Interviewer: A tryptophan sits on a helix at this site, with charged side chains nearby. The target is maestro heat-like repeat-containing protein family member 7 from Galliformes, possibly one domain of it, and the binder is a nanobody.

Target sequence: MDAVLWYKKGNIKETVHSVLLPLLFHMSDETPSVAQASGEALVACAKFLKWKELKQRAREEYIAAIRRCLLHQDKRTVEGYLWQSLPYLKDSQTSIRCEAVTFISEPNPRVPLWALPWQQ

Starting nanobody: QVQLVESGGGLVQSGDSLRLSCTASGRSIIDMTMGWYRQAPGKRRELVADITPFGNTDYADSVKGRFTISRDNTKDTVYLQMNSLKPEDTAVYYCNALVYFSDEDYWGKGTQVTVSS

Folding the sequences together gives this model.
């Protein structure tokens, strides 16, 4: 147990990075309490990561700016977000499907991977 | 945890072909970028080829047109088809797996490829 717990603590930063995209999408959840909780969780995640710009945009609830923060990361990280976003294209909620389409289609400084797979 | 086991290395002649395999256990490779690196004696480990979960491939310039990376997610296996081998391709070849958002990759123990003149 202790060795397993120690190992899982070493992956906490990875876990926090992996939930940023789902939290962003659920800020548009049709259930207001879920949308609010998602925004609050995103602020907490940004604080943990010491990511000042993301924290500020999440506090402002400025969804488009949060999306741009995520899309302006390095190529490998943006690939991860794009991979995570694909199942949301079939989400039961229209608002979340729209956010997923917007995320995948948004121009970014590295050009979306779905259009140019060799981009950095 | 992911364990990577390479196979298919050996001693061959210049101009020959070899196919390396790397099988993962512990979890599916469907969401991993799988890759091959090589290290010759006295040299730094270098990327040979990788393939993303989306199927996008990248190759070192020295192997383009000769090597082909592929993946079979149903077998949790990645392959490196090496054609027109040259003595310069002699190295230990390592399988690598990278999960999105991870700070650490997983490495196999390597398989020796030796290409004689």

How do they meet?

Designer: Every structure and effect on binding here comes from a prediction model, with no laboratory measurement behind it. The binder's D31, P53, F54 and Y100 gather around that tryptophan, target W83. Binder T33 and L98 hydrogen-bond to target R76, while binder F101 lies between helices, against target H17, S18, G80, Y81 and Q84.

Interviewer: What does the swap Y100W do in the binder's CDR3?

Designer: It comes out far behind in the prediction. The tyrosine rests against target R76, G80 and W83 and hydrogen-bonds to E79. With tryptophan, no reliable pose emerges, perhaps because the larger ring does not fit.

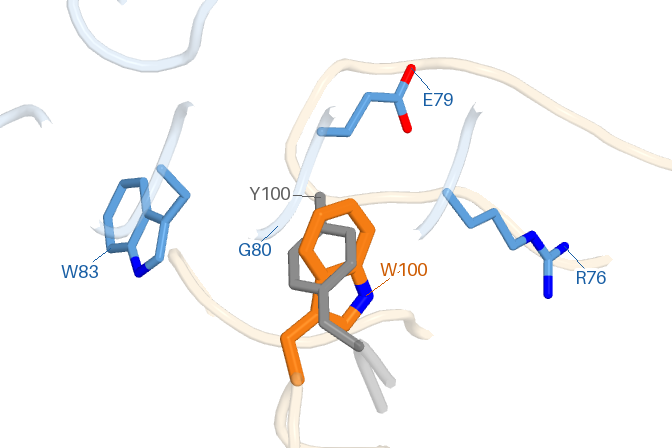
Y100W beside target R76, E79, G80 and W83, with the old side chain gray, the new one orange and target residues blue. Each close-up shows one of several predicted models, with close polar atoms joined by dashes; a bond that most other predictions lack is treated as absent in the text.

Interviewer: And T33I/V99R, in CDR1 and CDR3?

Designer: This variant outperforms the start in silico and becomes the running best. Isoleucine gives up threonine's hydrogen bond to target R76, and the new arginine finds no steady partner. However, the pose shifts: binder D50 forms a salt bridge with target R76, binder N56 hydrogen-bonds to target E79, and binder F54 reaches target L116. The benefit may therefore be indirect, and neither swap can be credited alone.

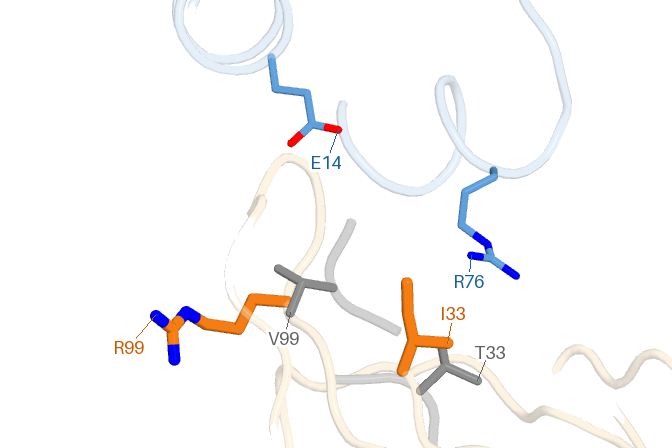
T33I/V99R with target E14 and R76.

Interviewer: Building on that, how does N56S in CDR2 fare?

Designer: It underperforms in silico. Asparagine lies against target K75 and hydrogen-bonds to E79, whereas serine only grazes them. In this pose, it seems too short.

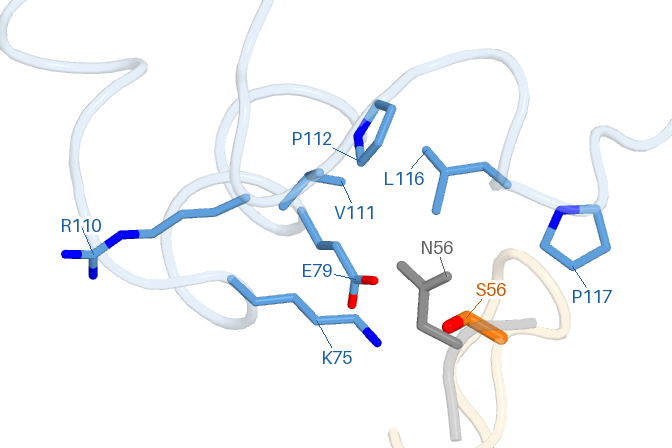
N56S near target K75, E79, L116 and P117.

Interviewer: What about F101Y/S102N in CDR3?

Designer: The prediction puts it far behind, with no dependable pose. Binder F101 is surrounded by target residues including H17, G80 and Y81, while binder S102 merely brushes target E14. An added hydroxyl may be hard to bury there, though the asparagine could also be responsible.

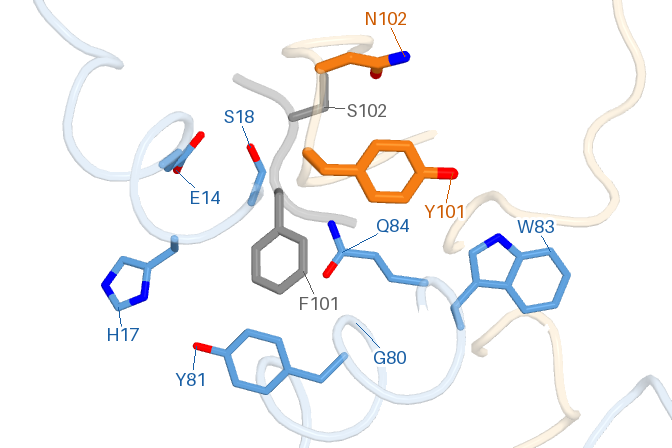
F101Y/S102N laid onto the earlier pose, with target E14, H17, S18, G80 and Y81.

Interviewer: How about T52S/F54L/Y100P, across CDR2 and CDR3?

Designer: It underperforms heavily in silico. Binder positions 52 and 100 both lose hydrogen bonds to target E79, and proline keeps target G80 but leaves W83. Leucine retains most of phenylalanine's contacts, so the missing tyrosine is a plausible cause.

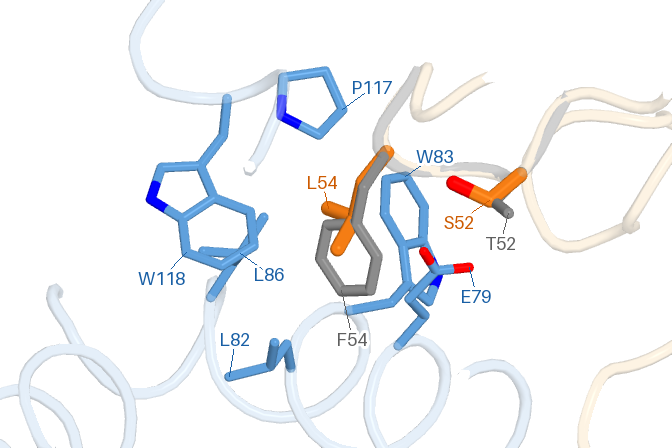
F54L and T52S near target E79, L82, W83 and P117, with the old binder laid onto the new pose.

Interviewer: What happens with F54H alone?

Designer: That lands far behind in the prediction. Phenylalanine covers target E79, L82, W83, L116 and P117. Histidine hydrogen-bonds to target W83 but leaves the leucines, and in the shifted pose binder N56 and Y100 lose their bonds to target E79. New polar contacts elsewhere apparently cannot compensate, suggesting that this spot suits a nonpolar side chain.

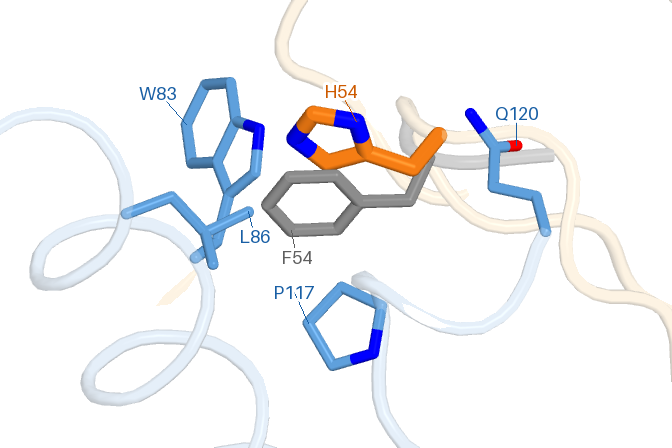
F54H near target W83, L86, P117 and Q120, with the old binder laid onto the new pose.

Interviewer: And I30V/D50N/T52D, in CDR1 and CDR2?

Designer: In silico, it underperforms the running best. Neutral asparagine loses the salt bridge to target R76. Aspartate at binder position 52 replaces a hydrogen bond to target E79 with a nearby like charge, which probably repels it. Binder position 30 only skims target W83 either way.

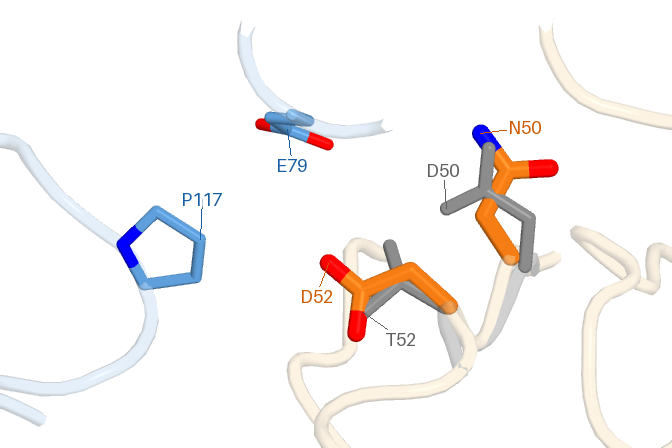
T52D and D50N near target E79 and P117, with the old binder laid onto the new pose.

Interviewer: What does the charge reversal E104R do in CDR3?

Designer: It comes out level in the prediction and is not kept. Neither side chain has a steady target contact. The pose moves and binder N56 and Y100 lose their hydrogen bonds to target E79, so the contacts do not readily explain the tie.

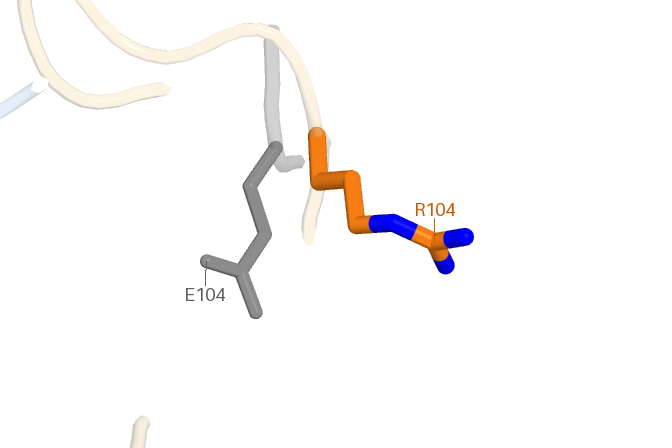
E104R with the old binder laid onto the new pose and no target residue close enough to draw.

Interviewer: How does T52S/P53M in CDR2 compare?

Designer: It falls behind in the prediction. Methionine keeps proline's contact with target W83 and adds E79, but serine loses threonine's hydrogen bond to that glutamate. Binder D50 also parts from target R76, and binder F54 from target L116, which may outweigh the added packing.

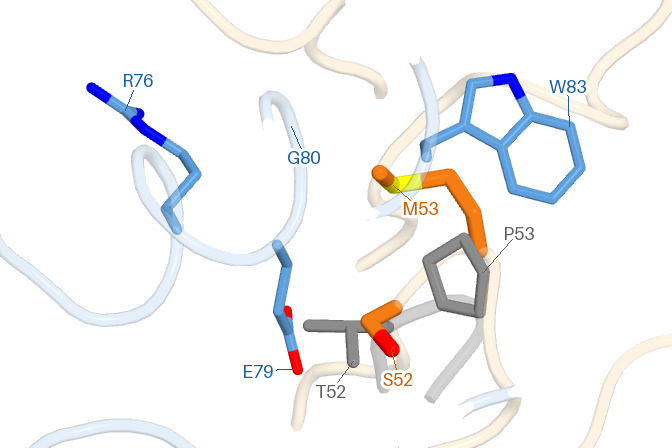
T52S/P53M with target R76, E79, G80 and W83.

Interviewer: And T52S/F54L/N56S, in the same loop?

Designer: This combination comes out ahead in the prediction and is carried forward. Leucine covers less than phenylalanine but stays against target E79 and W83. Both serines hydrogen-bond to target E79, and binder S56 also bonds to target K75. Salt bridges appear from binder D58 to target K75 and R76, and from binder R99 to target E14. Since N56S alone underperforms, the smaller side chains may work together to let the loop settle against the helix.

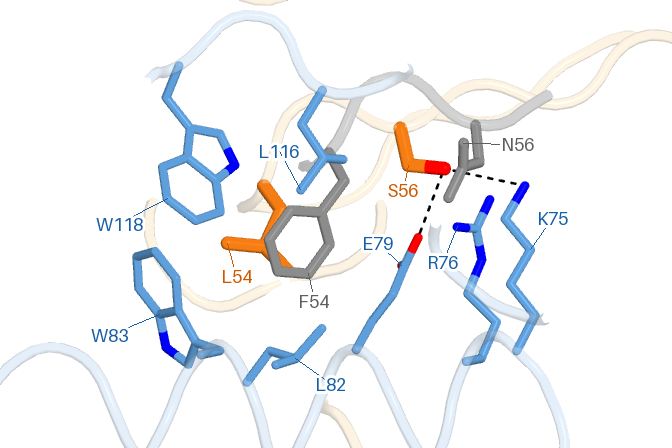
F54L and N56S with target K75, R76, E79 and W83.

Interviewer: From there, what about P53M/E104R/D105H, in CDR2 and CDR3?

Designer: It roughly ties in silico, so the running best stands. Methionine again adds contact with target E79, while binder Y100 trades target R76 and E79 for Q84, possibly an even exchange. Binder positions 104 and 105 have no steady partner before or after.

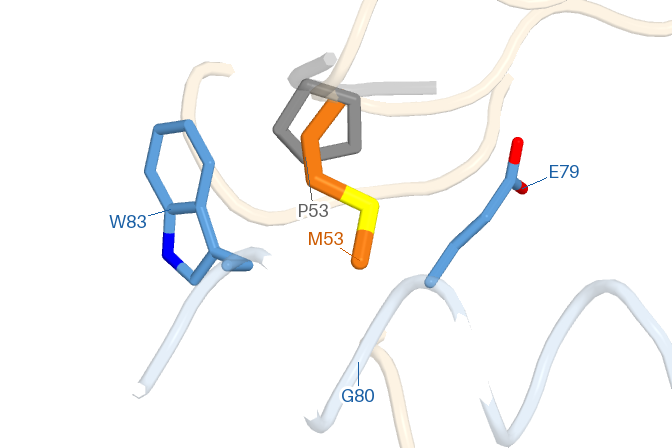
P53M with target E79, G80 and W83.

Interviewer: What comes of I33Y/S52V/S56G, in CDR1 and CDR2?

Designer: It underperforms by a wide margin in silico. Tyrosine leans on target R76 as isoleucine does, but valine and glycine lack the hydroxyls that bond to target E79 and K75. Binder D58 also loses its salt bridge to target R76. Dismantling this polar network is the likely cost.

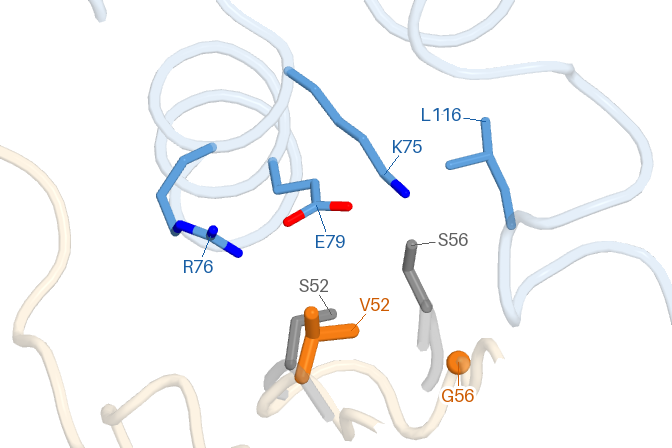
S56G and S52V with target K75, R76, E79 and L116.

Interviewer: And L54I/S102L, in CDR2 and CDR3?

Designer: The prediction leaves it far behind. Isoleucine keeps leucine's contacts and adds target P117, but binder position 102 loses its hydrogen bond to target E14. Binder R99 loses its salt bridge there too, and binder I33 slips off target R76. A greasy residue may be unwelcome beside that glutamate, although the swaps are not separated here.

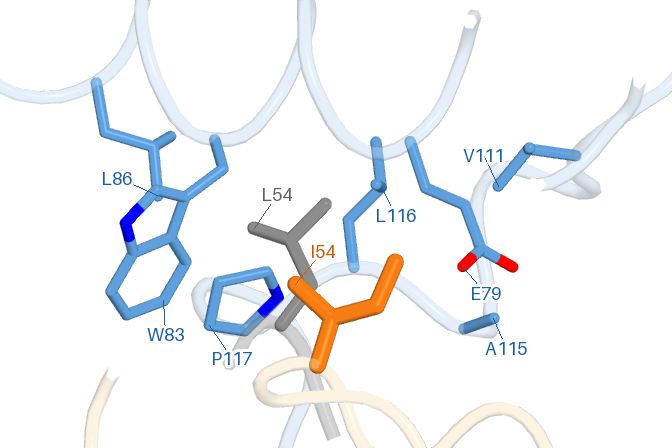
L54I with target E79, W83 and P117.

Interviewer: What does Y100P do by itself?

Designer: It comes out far behind in the prediction. Tyrosine spans target R76, E79, G80 and W83, while proline hardly reaches the surface. Neighboring contacts rearrange, with binder D50 losing target R76 and binder S52 losing its bond to target E79. Given the tryptophan result too, this position seems to need a ring of about tyrosine's size.

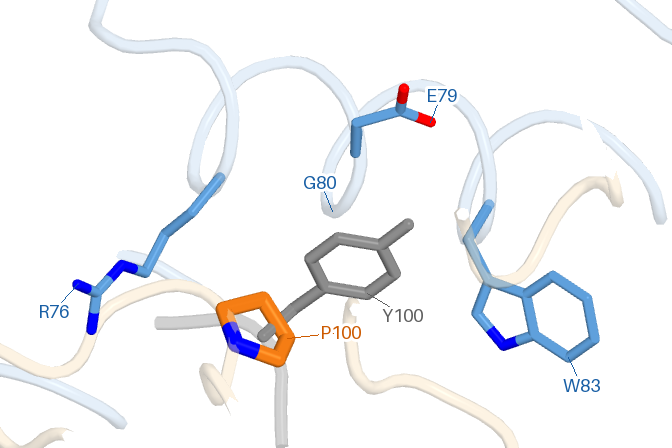
Y100P with target R76, E79, G80 and W83.

Interviewer: What does D105H in CDR3 do by itself?

Designer: It outperforms the running best in silico and is kept. Neither aspartate nor histidine touches the target consistently, so the contacts do not explain the gain.

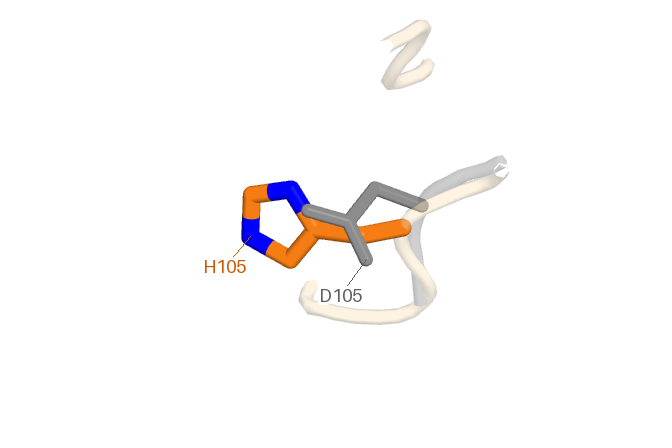
D105H, with no target residue close enough to draw.

Interviewer: How does D50Q/S56D in CDR2 fare?

Designer: The variant comes out behind in the prediction. Glutamine turns the salt bridge with target R76 into a hydrogen bond. The new aspartate pairs with target K75 but puts negative charge beside E79, where serine offers a hydrogen bond, and binder S52 loses its own bond to that glutamate. A neutral hydroxyl probably suits these opposite charges better.

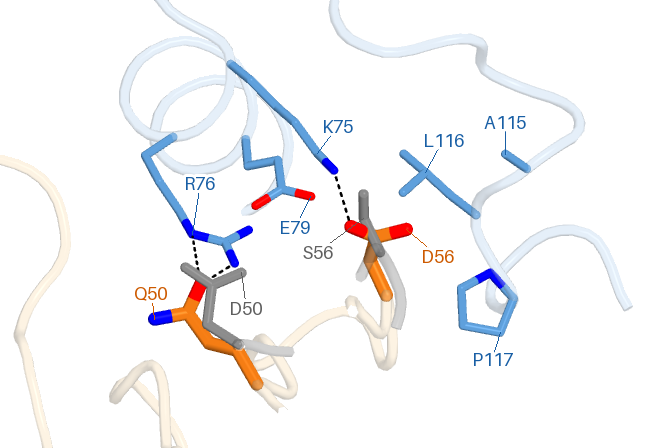
D50Q/S56D with target K75, R76 and E79.

Interviewer: And P53I/S56G/F101R, across CDR2 and CDR3?

Designer: It underperforms severely in silico, and no trustworthy pose remains. The swaps remove the proline against target W83, the hydroxyl bonded to target K75 and E79, and the ring between the helices. Burying arginine's charge in place of that ring could be costly, but any of these swaps may contribute.

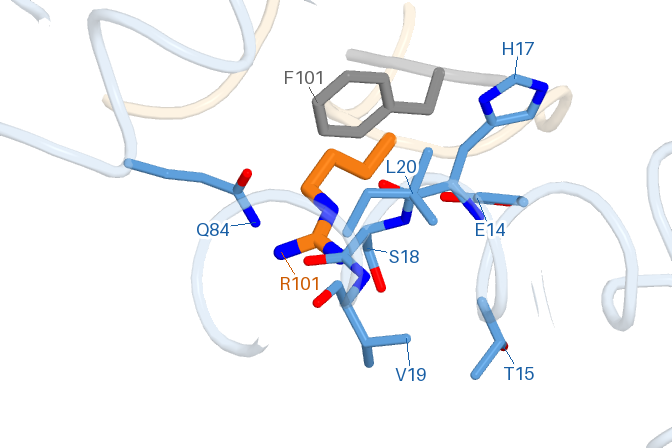
F101R laid onto the earlier pose, near target E14, H17, S18 and Q84.

Interviewer: Which design is best overall?

Designer: The one carrying T33I/T52S/F54L/N56S/V99R/D105H. It comes out far ahead of the start in the prediction, with a confidently modelled interface.

Final sequence: QVQLVESGGGLVQSGDSLRLSCTASGRSIIDMIMGWYRQAPGKRRELVADISPLGSTDYADSVKGRFTISRDNTKDTVYLQMNSLKPEDTAVYYCNALRYFSDEHYWGKGTQVTVSS

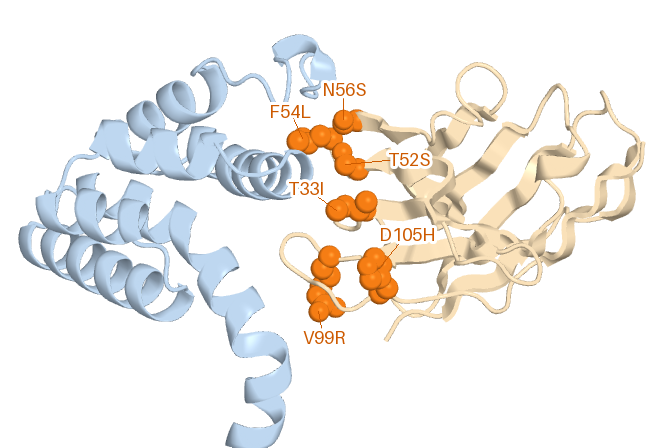
The final complex, with the target pale blue, the binder pale orange and side chains that differ from the start as orange spheres.

Interviewer: So what does this target want from a binder?

Designer: The predictions favor an aromatic pair in CDR3, with binder Y100 across target R76, E79, G80 and W83, and binder F101 between the helices. Binder D31, P53 and a nonpolar L54 complete the packing around target W83, and binder I33 rests on target R76.

They also favor a polar network alongside: acidic binder D50 facing target R76, binder D58 facing target K75 and R76, and small hydroxyls at binder positions 52 and 56 for target E79. Those serines come out ahead when introduced together with binder L54. Binder R99 and a small, polar S102 suit target E14.

The predictions argue against tryptophan or proline at binder position 100 and histidine at 54. Less directly, the combined swaps warn against replacing binder F101, neutralizing binder D50, stripping the CDR2 hydroxyls, or placing negative charge beside target E79.